# A nanobody on the helix and strands of a BON domain protein

The covered surface of the target, a BON domain-containing protein from Armatimonadota, consisted of several strands, their adjoining loops and one side of a helix. Nonpolar side chains lay there among many charged ones. The binder was a nanobody of 122 residues. All structures and binding effects described here were inferred by computation, and none was observed in an experiment.

Target sequence: MVDQKDVRGLRTARTEMSKRGIDIARSDLQLRHGVLMVRGVIVPMPGSNISDVKIEMDHIARLLRQKPEIREVILDCKYQ

Starting nanobody: QVQLVESGGGLVQAGGSLRLSCAASGRSISDYSMGWFRQAPGKERDIVAAIFINRGYIYYADSVKGRFTISRDNAKNTVYLQMNSLKPEDTAVYYCNAFLVLSSGGYRVDSWGQGTQVTVSS

The two are predicted to dock like this:
């Protein structure tokens, strides 16, 4: 069954990534019991001023770990 | 870099049990969060269980909770996955992974071993 906290956390993760200039269309995010798996392809949005998307995603992971719905973030993705 | 070798897989009938081992070398596993993943043919590699050292949290996928137990033996530098009440849908190659801890406090999946095949017949 879907945990409502995981649903909220997944929405938060997508929103935060988009807000920080990540194109999430090719990403694959899964959140279960506070463990967020980030898979797929992580690319910068057109027009973003991200110099290194891998470093930016690492920074985003830190911010996400501070959210009450997210305990751990695991990056298993490809960049650009 | 830590080297990981999985073992203990095999063919088992539904309802049976197996214990997988993940022997590590090169580095002590006491410094890593450790996880078991599995990949069925045509599917992505999914997390099955993990021990996270940051908060001492032990995670299980819903599909295995109550049936599988992850443990570690730091003295033997080995992580285990005890799999009970096996079902045909547990059939997969099982992988152990040591998470690379990032300065942000998050984790990156870095290197994978060869895996060990588990086949559960009905």

Residues were numbered sequentially along each chain, without an antibody numbering scheme. Each mutant was made from the best design so far, called the reference, and compared with it. The starting nanobody was the first reference.

## CDR2 and CDR3 over the target's strands

The first edit was Y57Q. In the binder's CDR2, Tyr57 had hydrogen-bonded to the backbone of the target's His33 and rested on Val35 and Arg71. Predicted binding dropped, and the mutant could not be placed with confidence. Glutamine can form hydrogen bonds, but probably could not replace the broad face of the ring.

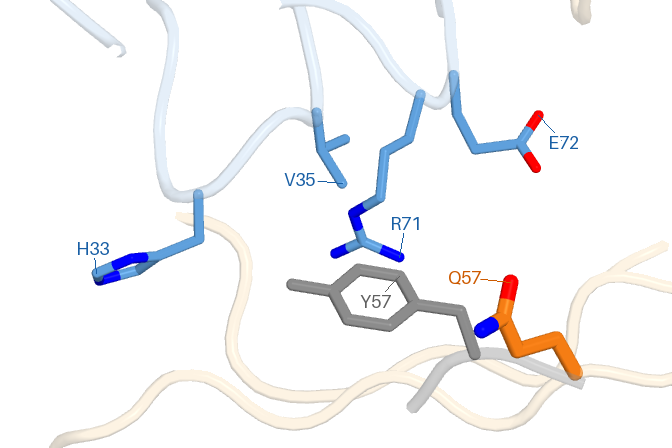
Y57Q is shown with the target's His33, Val35, Arg71 and Glu72, with the old side chain gray, the new one orange and target residues blue, as in all close-ups. Here and below, any dashes link polar atoms that lie close in one sampled model; the text counts only contacts that most of the models share.

The next mutant combined Y59N, L102F and Y107T. Tyr59 in CDR2 had lain against the target's Arg32, His33 and Val35. In CDR3, Leu102 had touched the target's Asp58, while Tyr107 had covered Glu72 and Ile74 and paired its backbone with Val73 and Leu75. The model indicated impaired binding and gave no reliable pose. Lost packing or a crowding phenylalanine might have been responsible, but the edits could not be separated.

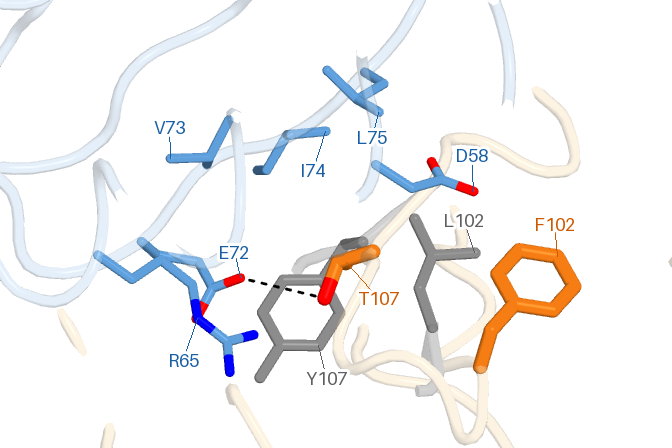
Y107T and L102F appear with the target's Asp58, Arg65, Glu72, Val73, Ile74 and Leu75.

F52S altered a CDR2 ring that had sat on the target's Val35, Glu72 and Ile74. Carrying this edit, the binder was predicted to be greatly impaired relative to the reference, and its position was uncertain. Small, polar serine presumably left the nonpolar patch of Val35 and Ile74 uncovered.

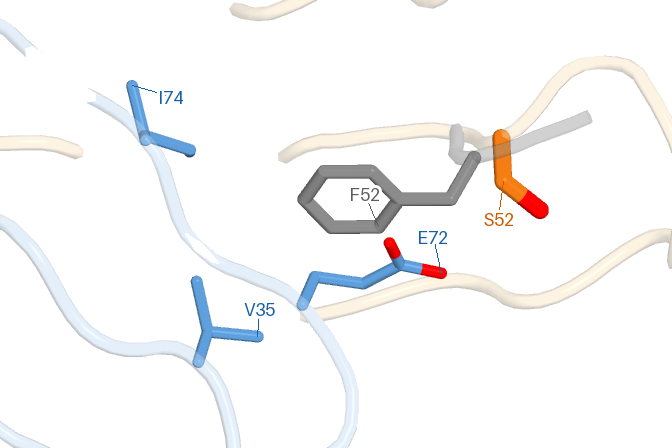
F52S, laid onto the earlier design's pose, is drawn with the target's Val35, Glu72 and Ile74.

F52L changed the same ring, together with F99K in CDR3, where Phe99 had also contacted the target's Ile74. In comparison to the reference, the mutant showed a large computed loss of affinity, with no dependable pose. Leucine lacks a flat face, and lysine could have brought a charge against a nonpolar residue, so either edit might have contributed.

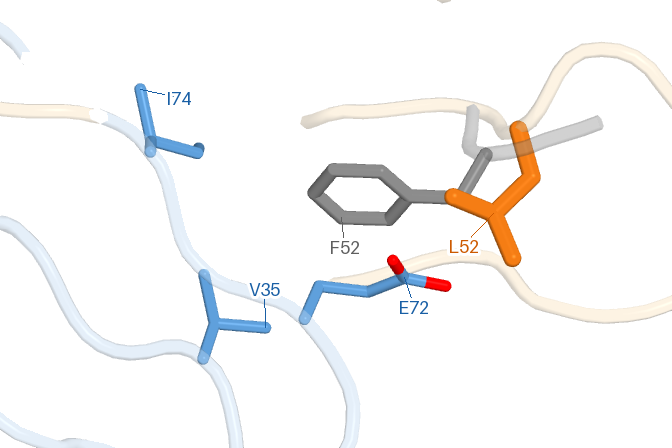
F52L is overlaid on the earlier design's pose beside the target's Val35, Glu72 and Ile74.

F52Y and Y59F added a hydroxyl to the binder's ring over the target's Val35, Glu72 and Ile74, and removed one from the ring over Arg32, His33 and Val35. Due to these edits, the modelled interaction was severely undermined. No convincing arrangement emerged, although both positions remained aromatic. A hydroxyl at position 52 may have been hard to bury, or the one at 59 may have mattered.

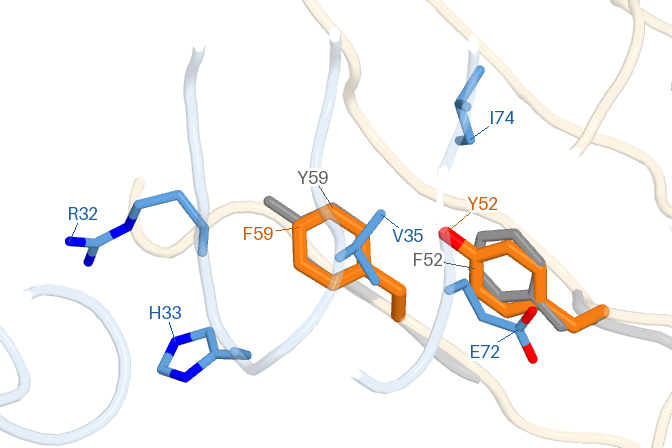
Y59F and F52Y are laid onto the earlier design's pose with the target's Arg32, His33, Val35, Glu72 and Ile74.

## The CDR3 strand and the aromatic contacts

R108Y and V109W came together in CDR3. Arg108 had leaned on the target's Lys54 despite their like charges, and Val109 had paired its backbone with Leu75 and touched Asp76. After these edits, the binder was expected to hold the target far more loosely than the reference did. Its placement was unresolved, but adjacent bulky rings might have obstructed the pairing of the strands.

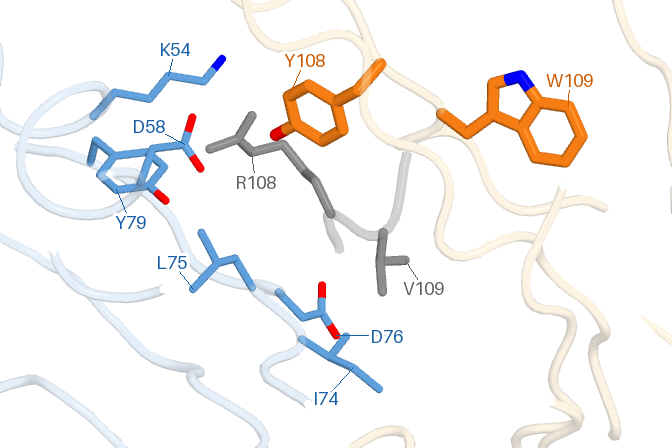
V109W and R108Y are set on the earlier design's pose among the target's Lys54, Asp58, Ile74, Leu75, Asp76 and Tyr79.

F52W enlarged the binder's ring on the target's Val35, Glu72 and Ile74. Given this edit, predicted binding fell sharply, and no trustworthy pose was found. Since tryptophan is also aromatic and largely nonpolar, the site seemed to select for size and shape as well as chemistry.

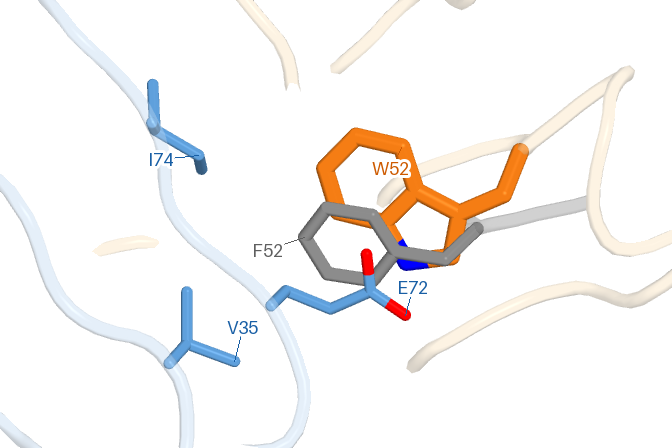
F52W is shown against the target's Val35, Glu72 and Ile74.

Another mutant carried R55K, F99L and Y107P. Arg55 in CDR2 had hydrogen-bonded to the backbone of the target's Arg71, close to the like charge of Arg65. Phe99 had touched the target's Ile74, and Tyr107 had joined its backbone to Val73 and Leu75. The calculation pointed to impaired binding, without a settled pose. Proline was a plausible cause because it lacks the backbone NH used in strand pairing, though it was not tested alone.

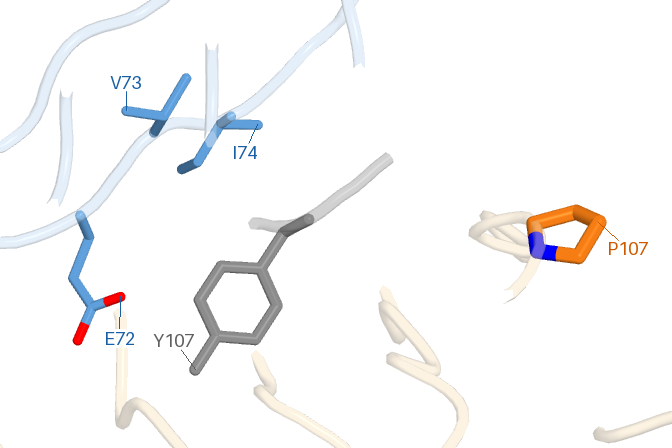
Y107P is superimposed on the earlier design's pose near the target's Glu72, Val73 and Ile74.

Y59S was paired with G105A. Tyr59 had covered the target's Arg32, His33 and Val35, and the backbone of Gly105 in CDR3 had hydrogen-bonded to Arg65. Carrying both edits, the binder was computed to bind less well than the reference, and its orientation was unclear. Serine may have given up ring packing, or alanine may have restricted a turn that needed glycine.

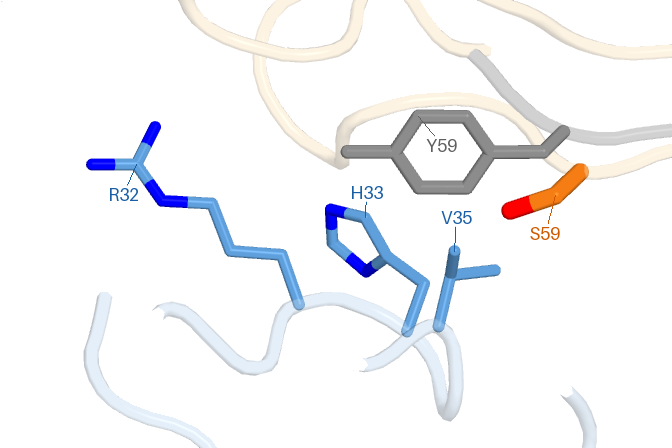
Y59S appears beside the target's Arg32, His33 and Val35.

Y57F removed only the hydroxyl from the tyrosine that had bonded to the backbone of the target's His33 and packed against Val35 and Arg71. Compared with the reference, the mutant showed essentially no change in predicted affinity. Phe57 lost the hydrogen bond, kept the packing and also reached the target's Glu72. Read alongside Y57Q, this suggested that the ring mattered more than the hydroxyl. The edit was not retained.

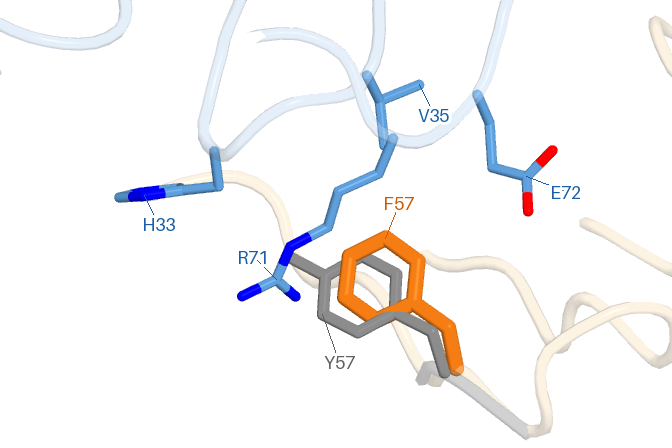
Y57F is drawn with the target's His33, Val35, Arg71 and Glu72.

## CDR3 between strand and helix

V109I lengthened the binder's valine that had touched the target's Asp76 and paired with the backbone of Leu75. Due to this edit, the modelled interaction was reinforced, and the mutant became the reference. Ile109 kept those contacts and also reached the target's Ile74, probably filling a small nonpolar gap while preserving a branched shape suited to strands.

Other contacts shifted too. The binder's Arg108 gained a salt bridge to the target's Asp58, while Ser104 lost a hydrogen bond to it. The binder's Arg55 bonded to the backbone of the target's Arg65, and its Trp112 bonded to Asp76.

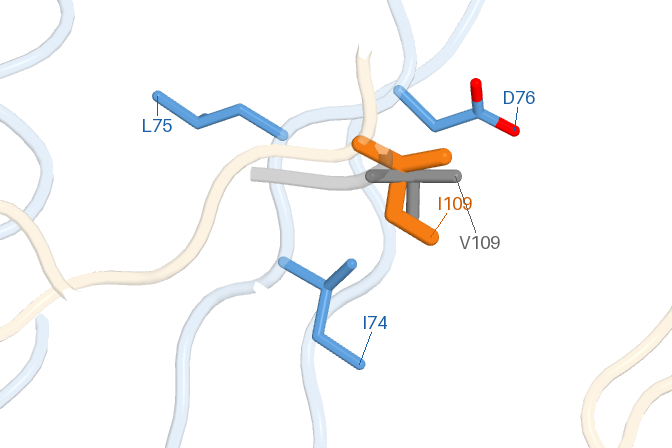
V109I is shown with the target's Ile74, Leu75 and Asp76.

R55Y, Y59W and Y107G followed. In the new reference, Arg55 had bonded to the backbones of the target's Arg65 and Arg71, Tyr59 had rested on His33 and Val35, and Tyr107 had touched Glu72 while pairing with Val73 and Leu75. After these edits, the binder's predicted grip was much looser, and no pose was well supported. Glycine could have slackened the strand, or the larger rings could have crowded CDR2.

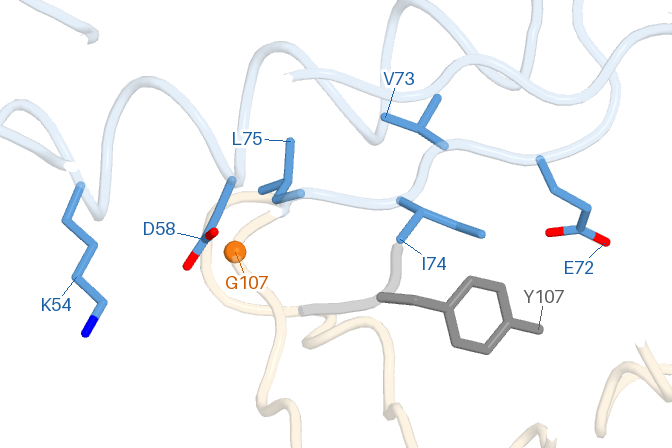
Y107G is laid onto the earlier design's pose with the target's Lys54, Asp58, Glu72, Val73, Ile74 and Leu75.

The next mutant joined R55K, L102S and Y107D. Arg55 and Tyr107 had made the contacts just described, and Leu102 had lain against the target's Asp58. Computed binding dropped steeply, leaving the arrangement in doubt. Aspartate forms strands poorly and might have been repelled by the target's Glu72, although the other edits could have shared the cost.

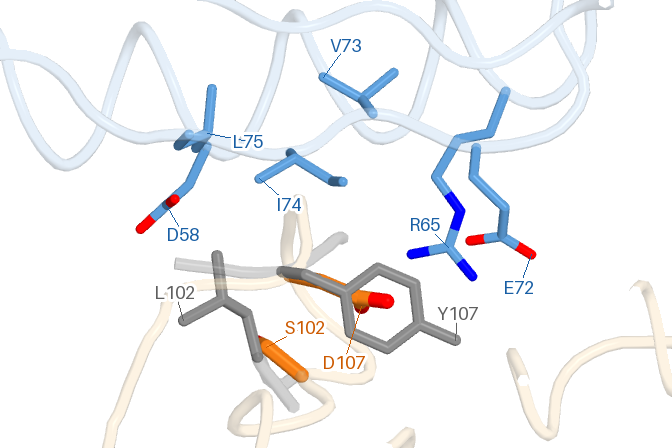
Y107D and L102S appear with the target's Asp58, Arg65, Glu72, Val73, Ile74 and Leu75.

D31R, G106V and Y107L were introduced together. Asp31 in CDR1 had made no lasting contact, Gly106 in CDR3 had only grazed the target's Arg65 and Val73, and Tyr107 had touched Glu72 while pairing with the strand. The model indicated greatly improved binding, and this mutant became the reference.

Val106 settled against the target's Ala61, Val73 and Leu75. Leu107 preserved the backbone pairing and packed on the target's Ile74, while Arg31 stayed clear of the interface. The binder's Trp112 left the target's Asp76, and Arg108 stopped packing on Lys54. Nonpolar filling between helix and strand was the likeliest explanation, though no edit could be credited individually.

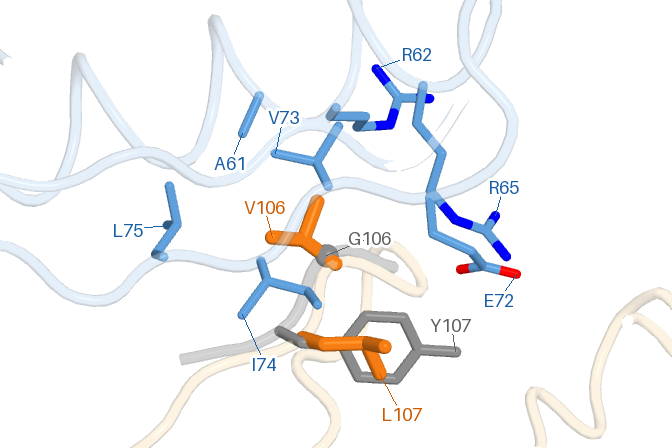
Y107L and G106V are drawn among the target's Ala61, Arg62, Arg65, Glu72, Val73, Ile74 and Leu75.

## CDR2 and the charged edge of the helix

R55K was next combined with R108L. Arg55 had bonded to the backbones of the target's Arg65 and Arg71, and Arg108 had formed a salt bridge with Asp58 near Lys54. Carrying these edits, the binder was about level with the reference in predicted binding, and neither was kept.

Lys55 lost the hydrogen bonds but stayed near the charge of the target's Arg65, while Leu108 packed on Leu75. The binder's Ile109 lost its packing on the target's Ile74 and its pairing with Leu75. New packing and relief from the charge of the target's Lys54 may have offset these losses.

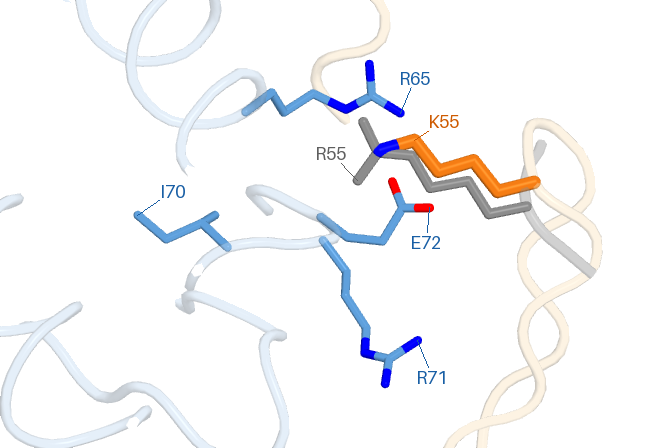
R55K is shown with the target's Arg65, Ile70, Arg71 and Glu72.

F52E replaced the binder's ring on the target's Val35, Glu72 and Ile74 with an acid. In comparison to the reference, the mutant showed a large loss of predicted affinity. Glu52 made no persistent contact. The binder's Arg55 lost its bonds to the target's Arg65 and Arg71, although the backbone of Ser104 gained one to Arg65. A carboxylate was probably ill suited to a nonpolar patch bordered by the target's Glu72.

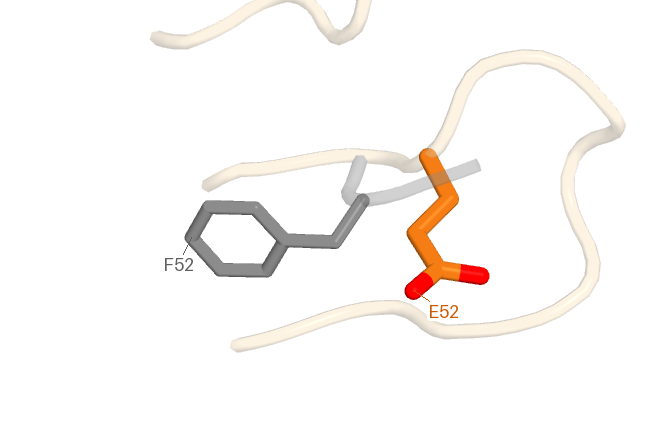
F52E is shown with the old binder laid onto the new pose, with no target residue close enough to be drawn.

N54T was paired with D110N. Asn54 in CDR2 had only brushed the target's Arg65, and Asp110 in CDR3 had made no stable contact. Due to these edits, the computed interaction was strengthened, and both were kept. Thr54 hydrogen-bonded to the target's Arg65, and the binder's Arg108 again packed on the target's Lys54. The new bond offered a likely reason, but Asn110, though still without steady contact, could have acted indirectly.

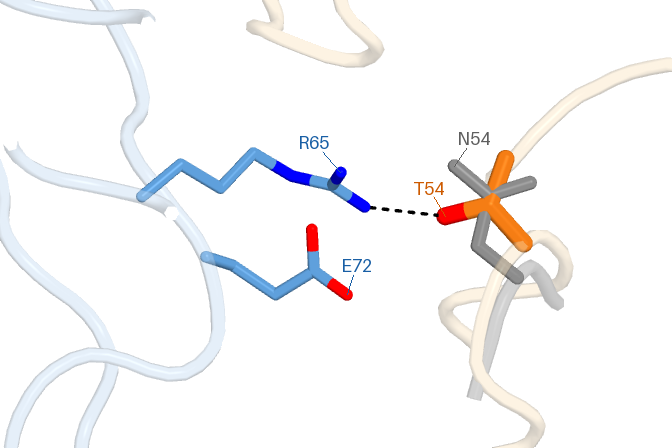
N54T appears beside the target's Arg65 and Glu72.

## The interface as a whole

That last mutant was the best design overall, carrying D31R, N54T, G106V, Y107L, V109I and D110N. It was predicted to bind far better than the starting nanobody, with a confidently modelled interface.

Final nanobody: QVQLVESGGGLVQAGGSLRLSCAASGRSISRYSMGWFRQAPGKERDIVAAIFITRGYIYYADSVKGRFTISRDNAKNTVYLQMNSLKPEDTAVYYCNAFLVLSSGVLRINSWGQGTQVTVSS

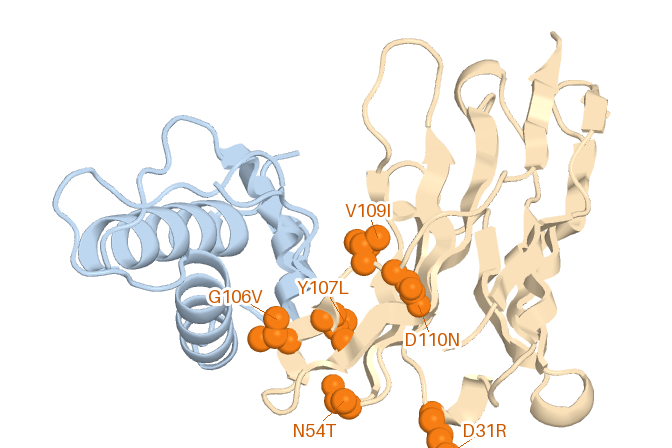
The whole final complex is shown with the target pale blue, the binder pale orange and side chains that differ from the start as orange spheres.

The predictions favored phenylalanine at binder position 52, over the target's Val35 and Ile74, and an aromatic ring at 57. They also favored keeping Tyr59 and Phe99, though these were changed only alongside other residues. In CDR3, the preferred pattern was Val106, Leu107 and Ile109: moderately sized aliphatic side chains packed on the target's Ala61, Val73, Ile74 and Leu75, with the backbone paired to the target's strand.

Polar contacts surrounded this core. The binder's Thr54, Arg55 and Gly105 backbone met the target's Arg65, and Arg108 bridged to Asp58, although the two binder arginines could be replaced together at little predicted cost. In the framework, Glu44 and Asp46 formed salt bridges with the target's Arg39, and Asp62 bonded to His33, but none was tested.

The predictions argued against smaller, larger or charged replacements for the binder's Phe52, and against losing the ring at 57. On the weaker evidence of combined edits, they also disfavored proline, glycine or small polar residues at 107, and bulky rings at both 108 and 109.